User: I want to learn what makes a nanobody bind better to a particular protein, the methyltransferase small domain-containing protein from unclassified Theionarchaea. All structures here are computed models, and whether a mutation strengthens, weakens or leaves binding alone is likewise a computed judgement, not a measurement. Residues are numbered sequentially along each chain.
Target sequence: MLTIHTDPGVYGPEDDTFLLLEALRNEEFSGEGLEIGVGTGFIALNVCHHFKKVTGVDINPRAVELAVTNAHVNHIENVHFFESDLFSRVDGIFDVIICNPPYVPADENVVSVEDVAYHGGEDGRQVIDKFLVQFPQYLAPAGKVYLLQSSLSGIEKTVHTLKKMGFSSVIIARQKLFFEELVVFKIKEEE
Starting nanobody: QVQLQESGGGLVQAGGSLRLSCATSTHILSYSSMAWFRQAPGKEREFVAVLIRRGGITDYANSVKNRFTISRDNAKNTVYLQMNSLKPEDTAVYYCAAEVRSYDGGTYNYYLNWGQGTQVTVSS

Predicted complex (target, then binder):
């Protein structure tokens, strides 16, 4: 049983986090793992025993600090957490890549209609699309990607984009909420 | 229990603007999707806008698209509804709602926790 400290400035474990973890528990892993958007470390620390090492990154340095603290509190040493904007500071090849796209508009204090409209369509795909473009460079042969996504952020568009890139996708878990359905994709290179 | 308090309603001329506010408890904006609904006299309560807690995803009823904008300020624990180009048909009591979860021993159930509402009246 893990002890996970939380911080108001860091996205804590919620329904999306729990759905993702349950989906991952049904999978078999080995080798090198990467989590994009490590948050409190909840996912990485719960799955790291399957891997030689898990790398976790977050754009929020408070999240990285908290994840390091949580690893220490639980005596977990096969993890490496650092600040990165998606893959910008990531090196290497990973057998498993896990992403629950980061929560947030760039400025949560945005107060004008012009500013919201300028963010370029609130379809929820800005981070997902960047992730999809970048992840293939970091995926090992026969590697797998696990991506959490809301039904409101274009499930069909994700499937279509992945197919054009030569990747297959399967929904391996889902959960209906009041305003959305959450899905977990398992993604791998098409044979 | 989550406490939600709407403010900012009032009387406004057609074509005008109002901004509604919903004050929330400090932890709710990080963990719950937030929505606005409205109820005109003699009608059922209807969806207006939602801000999904993850990714900043928003969605709107067709009748308000491009005129209304939902947003939040986490530092102030407040959700907003900016209403522009108001029409007499927008006259209603506007309610803030938070998606909450309960566990009944076998299943999570999701429901809405409601504010008390604020009246918006758009004169022609």
């Amino acid at each position: 049983m893990l002890t996970i400290h939380t911080d108001p400035g860091v996205y804590g474990p919620e329904d999306d986090t729990f759905l993702l973890l349950e989906a991952l528990r049904n999978e078999e892993f080995s080798g090198e793992g990467l989590e994009i958007g490590v948050g409190t470390g909840f996912i990485a620390l719960n799955v790291c025993h399957h891997f030689k090492k898990v790398t976790g990154v977050d754009i929020n340095p408070r999240a990285v600090e908290l994840a390091v603290t949580n690893a220490h509190v639980n005596h977990i040493e096969n993890v490496h957490f650092f600040e990165s904007d998606l893959f910008s500071r990531v090196d290497g090849i990973f057998d498993v890549i896990i992403c629950n796209p980061p929560y947030v508009p760039a400025d949560e204090n945005v107060v004008s209609v012009e500013d919201v409209a300028y963010h370029g369509g609130e379809d929820g795909r800005q981070v997902i699309d960047k992730f999809l473009v970048q992840f293939p460079q970091y995926l090992a042969p026969a590697g797998k990607v696990y991506l959490l996504q809301s039904s409101l952020s274009g499930i069909e568009k994700t499937v279509h984009t992945l197919k054009k890139m030569g990747f297959s996708s399967v929904i391996i878990a889902r959960q209906k909420l009041f305003f959305e359905e959450l899905v977990v994709f398992k993604i791998k290179e098409e044979e | 229990q989550v406490q939600l308090q709407e403010s900012g309603g009032g009387l406004v001329q057609a074509g005008g603007s109002l901004r509604l506010s919903c004050a929330t408890s400090t932890h709710i904006l990080s963990y719950s999707s937030m929505a606005w609904f409205r109820q005109a006299p003699g009608k059922e309560r209807e969806f207006v806008a939602v801000l999904i807690r993850r990714g900043g995803i928003t969605d709107y009823a067709n009748s308000v698209k491009n005129r209304f904008t939902i947003s939040r300020d986490n530092a102030k624990n407040t959700v907003y509804l900016q209403m522009n180009s108001l029409k007499p048909e927008d006259t209603a009591v506007y309610y803030c709602a938070a998606e909450v979860r309960s566990y009944d021993g076998g299943t999570y159930n999701y429901y809405l926790n409601w504010g008390q509402g604020t009246q918006v009246t758009v004169s022609s």
How does the starting design sit?

Expert: In the model, it grips a patch built from a target helix (D15, D16, F18, L19, E22) and nearby loops and strands. The center is greasy: target F179 is surrounded by binder S33 and A35 from CDR1, F37 and F47 from the framework, and V50 and I52 from CDR2. I52 also reaches target L152 and E180, and I57 covers target L152 and G124. Around this lies charge. Binder R54 pairs with target D16, R101 with target D15, and R53 hydrogen-bonds to target Y11. In CDR3, the E99 side chain hydrogen-bonds to the backbone of target F178, Y110 bonds to target D15 and Q175, and L112 rests against target F178 and F179.

User: The first candidate is R54I, in CDR2. It swaps a positive charge for a greasy side chain next to target D16. What happens?

Expert: R54I is expected to reduce affinity, so the starting design remains the best design so far. R54 forms a salt bridge with target D16, while the model of the I54 version settles on no definite placement, leaving its contacts unreadable. A likely reason is that isoleucine has no charge with which to answer the aspartate.

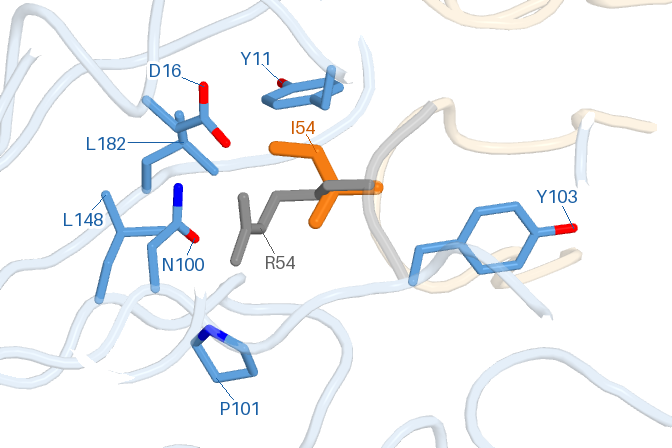
Close-up of R54I, old side chain gray and new one orange, with target residues including D16, Y11 and N100 in blue. In every panel, a dashed line is a polar contact in that particular model; the text counts only contacts that most of the models share.

User: The next candidate makes three mutations to the starting design: S33A in CDR1, V50F in CDR2 and R101F in CDR3. The first two face target F179, the third target D15. Does the set help?

Expert: Together they are expected to enhance affinity, and all three are carried forward. A33 keeps its place against target F179, while F50 touches both F179 and L152, where V50 reached only F179. F101 gives up the salt bridge with target D15 but lies against D15 and F18. The pose also shifts, bringing binder R53 onto target Y11 and E14, and E99 onto L177. The larger nonpolar surface probably suits this greasy patch, but the trial can't say which mutation matters most.

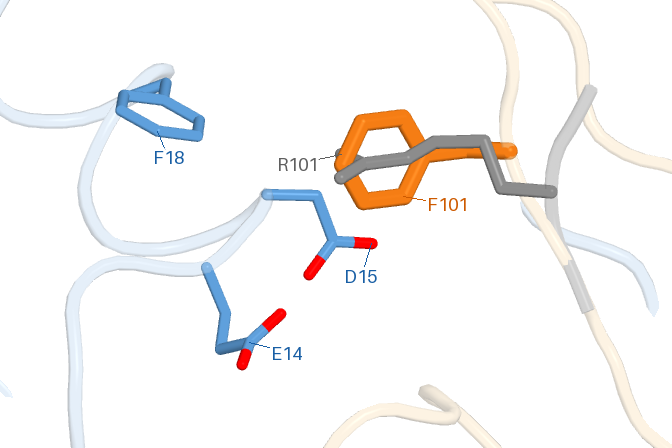
Close-up of R101F beside target residues E14, D15 and F18.

User: Now I52Y in CDR2 joins F101H in CDR3. I52 lies on target L152 and E180, and F101 on D15 and F18. How does that pair do?

Expert: This candidate is expected to reduce affinity by a wide margin, and it is dropped. The contacts of I52 and F101 are clear beforehand, but with Y52 and H101 the model finds no trustworthy pose. Both new side chains are more polar than the ones they replace, which may suit the greasy surroundings less well. The blame can't be divided between them here.

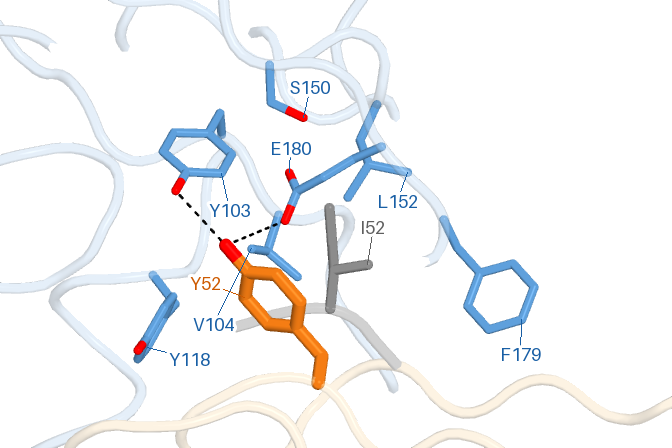
Close-up of I52Y, with target residues including L152, F179 and E180 in blue.

User: Then consider position 52 alone, with I52A. Alanine is still nonpolar, only much smaller. Is that enough?

Expert: No, I52A on its own is expected to reduce affinity greatly, and isoleucine stays. I52 covers target L152 and E180; with A52 the placement becomes too uncertain to read. Since this is a single mutation, the loss belongs to it. The plainest inference is that alanine is too small to fill the space isoleucine occupies.

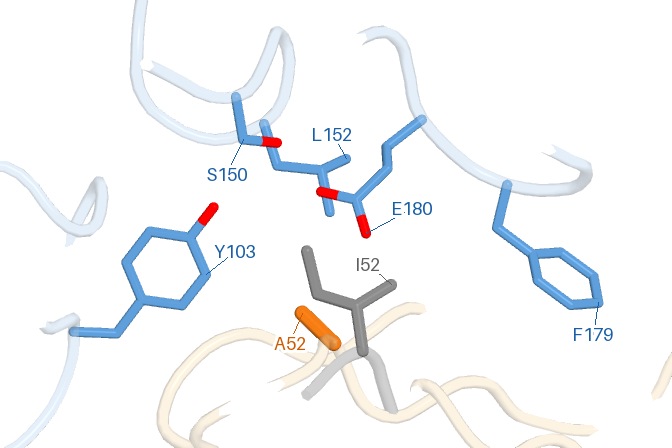
Close-up of I52A beside target residues Y103, S150, L152, F179 and E180.

User: What about F101R, which restores the arginine at that CDR3 position while keeping A33 and F50?

Expert: F101R is expected to leave affinity about the same, so F101 is retained. The phenylalanine touches target D15 and F18; the arginine gives up F18 but regains its salt bridge with D15. Binder Y110 also loses its contact with target F178. Greasy contact and charge pairing seem to be roughly equal trades here. That also suggests the earlier three-part gain owes little to R101F, and more to S33A and V50F, singly or together.

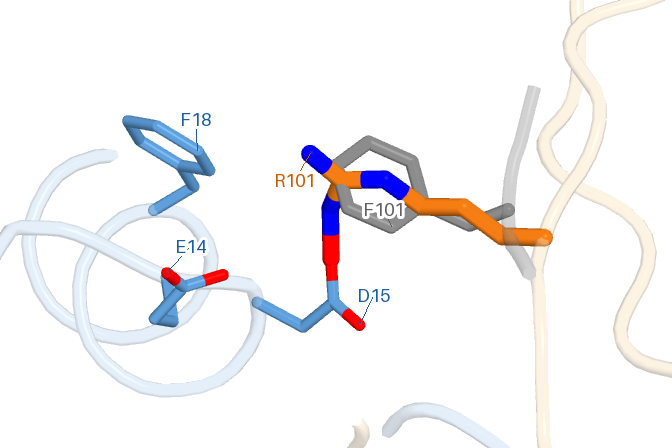
Close-up of F101R, with target residues E14, D15 and F18 in blue.

User: The next candidate is E99K, also in CDR3. E99 touches target L177 and F178, and its side chain hydrogen-bonds to the F178 backbone. Can lysine stand in?

Expert: Apparently not: E99K is expected to reduce affinity severely, and E99 is kept. With K99, the model no longer commits to a pose, so neither the hydrogen bond nor the contacts with L177 and F178 can be confirmed. The inference is that this spot needs glutamate's acidic group, which lysine replaces with the opposite charge.

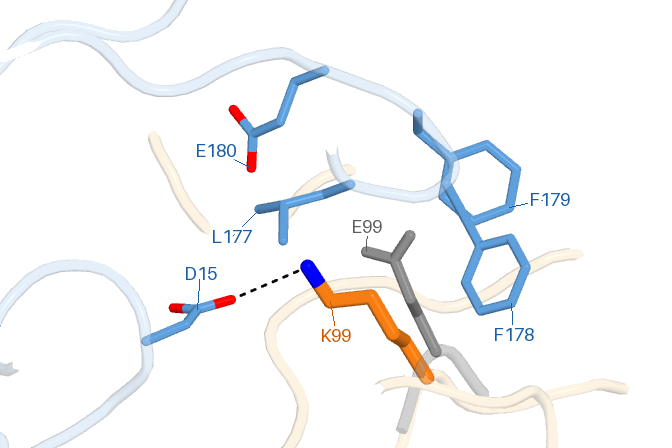
Close-up of E99K near target residues D15, L177, F178, F179 and E180.

User: At the far end of CDR3, L112 leans on target F178. The candidate L112Y puts an aromatic ring there. Does it fit?

Expert: L112Y is expected to reduce affinity by a large amount, so the leucine stays. L112 makes a greasy contact with target F178, and the Y112 version has no reliable pose to compare. Tyrosine is bulkier and carries a polar hydroxyl, and either feature could be the problem.

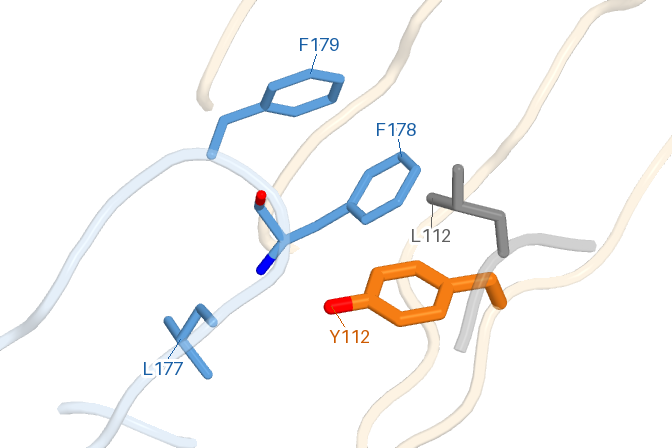
Close-up of L112Y beside target residues L177, F178 and F179.

User: Next come three CDR1 mutations at once: H27K, S32E and A35S. H27 grazes target P8, S32 lies at the edge of D15, L177 and E180, and A35 sits against F179. What is the verdict?

Expert: As a set they are expected to reduce affinity, and none is adopted. The model gives no dependable position for K27, E32 or S35, so the new contacts remain unknown. One plausible contributor is E32, which would place a negative charge near target D15 and E180, both acidic. No other candidate separates the three, so that stays a suspicion.

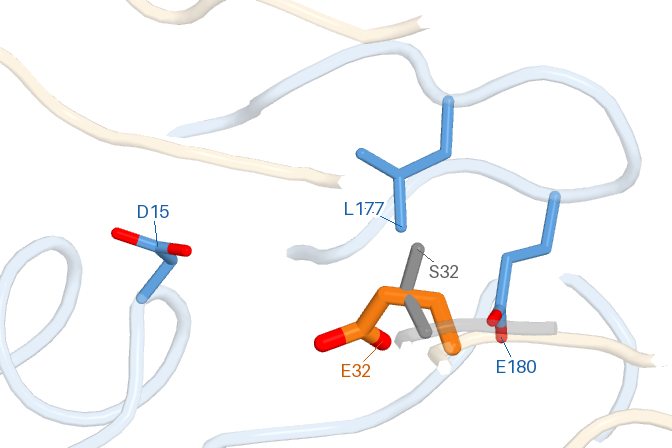
Close-up of S32E, with target residues D15, L177 and E180 in blue.

User: Another triple: A33S in CDR1, I52S in CDR2 and Y111E in CDR3. A33 touches target F179, I52 touches L152 and E180, and Y111 only brushes F178. How does it fare?

Expert: The trio is expected to reduce affinity drastically, and the best design so far is unchanged. None of the three new side chains has a settled place in the model. I52S probably accounts for much of this, since I52A alone is already very costly and serine is also small, and polar besides. What A33S and Y111E add can't be told.

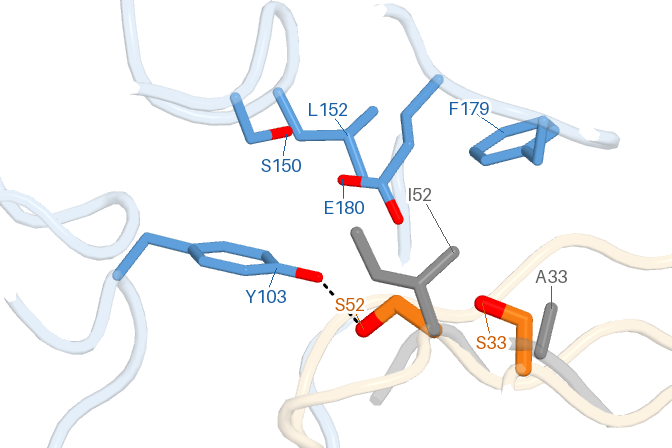
Close-up of I52S and A33S beside target residues including L152, F179 and E180.

User: R53Q and G56L are both in CDR2. R53 pairs with target E14 and D15 and also contacts Y11, while G56 touches nothing steadily. What do they do together?

Expert: The pair is expected to keep affinity about level, so neither is carried forward. Q53 loses every steady target contact, including the charge pairing, while L56 gains one with target D115. The pose shifts too: binder I52 trades L152 for F179, Y108 moves onto E22, and Y110 loses its hydrogen bond to D15. New contacts may offset the lost ones, but the candidate doesn't show what R53Q would do alone.

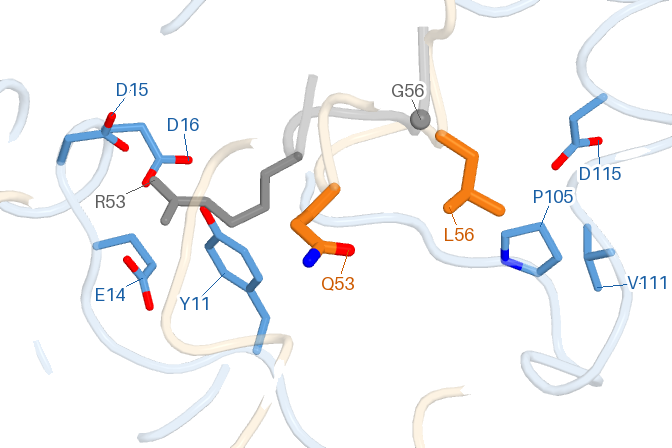
Close-up of R53Q and G56L, with target residues including Y11, E14, D15 and D115 in blue.

User: Now L29V in CDR1 with I57P in CDR2. L29 has a slight contact with target E14, and I57 covers G124 and L152. Any benefit?

Expert: None is predicted; together they are expected to reduce affinity heavily, and both are rejected. The modelled pose is too uncertain to show where V29 or P57 ends up. I57 has the more substantial contact to lose, and proline's rigid ring may disturb the loop, but the two mutations are never tested apart.

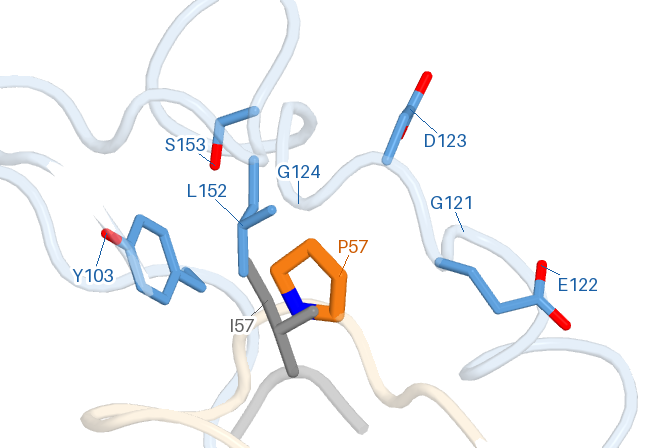
Close-up of I57P beside target residues including G124, L152 and S153.

User: Back to position 99, this time with E99M. Methionine is uncharged and should at least like greasy neighbors. Does it work?

Expert: E99M is expected to reduce affinity very substantially, so glutamate stays again. E99 combines contact with target L177 and F178 with a side-chain hydrogen bond to the F178 backbone; M99 yields no firm pose. Methionine and lysine differ in charge, yet both fail in the predictions. What they share is the lack of an acidic group, which is probably what matters.

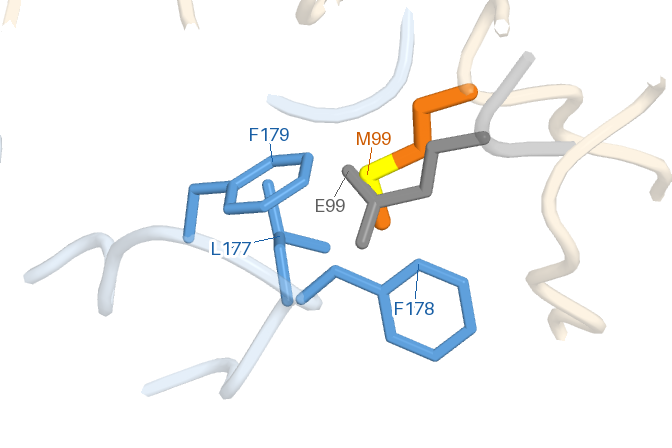
Close-up of E99M, with target residues L177, F178 and F179 in blue.

User: Y108, in CDR3, only skims target F18 and Q175. The candidate Y108I replaces the ring with a branched aliphatic chain. What follows?

Expert: Y108I is expected to enhance affinity markedly, and it joins the best design so far. I108 nestles against target D15, F18 and L19, and its backbone hydrogen-bonds to Q175. Elsewhere, binder S32 gains a hydrogen bond to D15 and Y103 meets F18. One blemish is that E99 now lies near the like-charged E180. Isoleucine's greasy side chain likely suits F18 and L19 better than tyrosine's polar-tipped one.

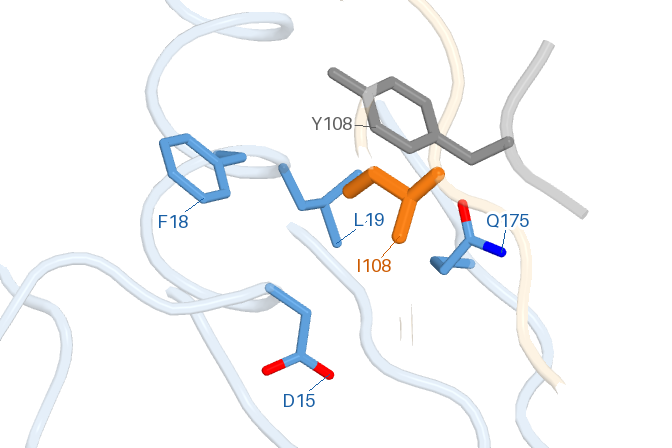
Close-up of Y108I beside target residues D15, F18, L19 and Q175.

User: Then V100T and D104S, two CDR3 mutations at positions with no steady target contact. Can they matter?

Expert: Yes, as a pair they are expected to enhance affinity, and both are kept. Yet T100 and S104 touch the target no more than V100 and D104 do. The visible changes are elsewhere: binder I57 regains target G124, and L112 regains F179. The contacts don't explain how the mutations bring this about, nor which one is responsible.

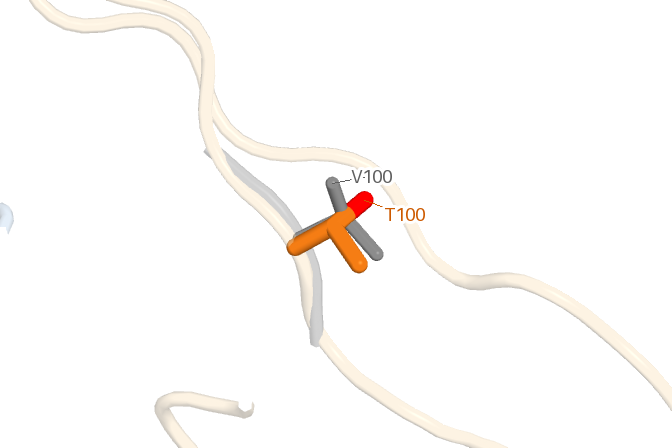
Close-up of V100T, where no target residue is close enough to be drawn.

User: Y111K is next. The tyrosine lies at the margin, just grazing target F178. Does a lysine change anything?

Expert: Y111K is expected to leave affinity essentially unchanged, so Y111 stays. K111 makes the same slight contact with target F178. A side chain this marginal probably has little influence, whether aromatic or charged.

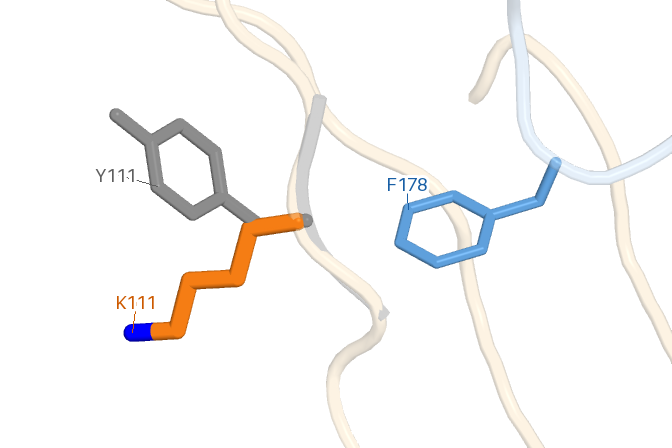
Close-up of Y111K, with target residue F178 in blue.

User: Another candidate combines F50Y and I57R in CDR2 with I108M in CDR3. All three positions have greasy contacts. What is the result?

Expert: The combination is expected to reduce affinity, and the best design so far keeps F50, I57 and I108. Y50 holds target F179 but loses L152, R57 holds L152 but loses G124, and M108 loses F18 and the backbone hydrogen bond to Q175. L112 also drops its contact with F179. New contacts, such as binder R54 with target Y103, don't make up for this. Less greasy contact is a reasonable explanation, though the shares can't be assigned.

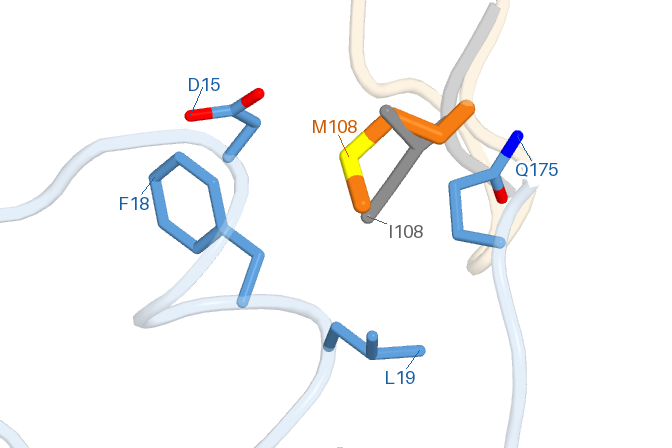
Close-up of I108M beside target residues D15, F18, L19 and Q175.

User: And I52A again, now paired with Y111K, in the improved background?

Expert: The pair is expected to reduce affinity profoundly, and it is discarded. This time the pose is readable: A52 only grazes target L152 and no longer covers E180. The binder shifts, so A33 and F47 leave F179 and S32 loses its hydrogen bond to D15, while Y31 picks up Y11 and E14. Y111K alone is nearly neutral, so I52A is the likely cause, again probably through lost bulk.

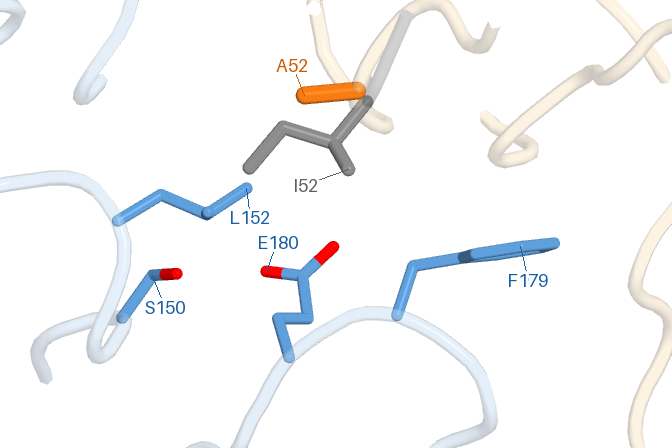
Close-up of I52A, with target residues S150, L152, F179 and E180 in blue.

User: Which design stands at the end, and what does it look like?

Expert: The overall best is the starting design plus S33A, V50F, R101F, Y108I, V100T and D104S, with a predicted affinity far above the start.
Final nanobody: QVQLQESGGGLVQAGGSLRLSCATSTHILSYSAMAWFRQAPGKEREFVAFLIRRGGITDYANSVKNRFTISRDNAKNTVYLQMNSLKPEDTAVYYCAAETFSYSGGTINYYLNWGQGTQVTVSS
In its confidently modelled interface, A33, A35, F37, F47, F50 and L112 gather around target F179. R53 pairs with E14 and D15, and R54 pairs with D16 while also bonding to N100 and the backbone of P101. Binder Y103 contacts F18 and hydrogen-bonds to E22.

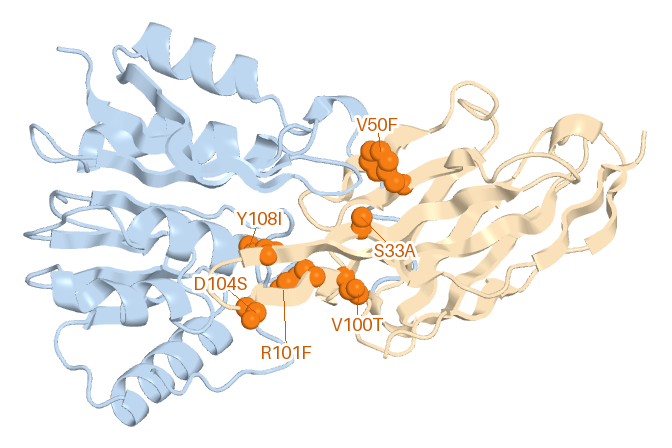
The whole final complex, target pale blue and binder pale orange, with the side chains that differ from the start as orange spheres.

User: So what does this target want from a binder?

Expert: The predictions favor a greasy core with a few well-placed polar anchors. Position 52 wants isoleucine's bulk against target L152 and E180; alanine fails there twice, and the tyrosine and serine versions fail in company. Position 108 favors isoleucine beside F18 and L19 over tyrosine, and probably over methionine. Position 112 favors leucine over tyrosine against F178 and F179. Phenylalanine at 50 and alanine at 33 look favorable near F179, and isoleucine at 57 near L152, though these rest on combined mutations.

Among the anchors, position 99 needs an acidic side chain for the F178 backbone, and position 54 favors arginine facing D16. Position 101 accepts phenylalanine or arginine about equally, and 111 tolerates change. R53 pairs with acidic residues, but its own worth is unsettled. The things to avoid are shrinking I52, removing the acid at 99 or the positive charge at 54, and, more tentatively, adding negative charge near D15 and E180. Positions 100 and 104 are a reminder that residues without target contact can still shift a prediction for reasons the contacts don't reveal.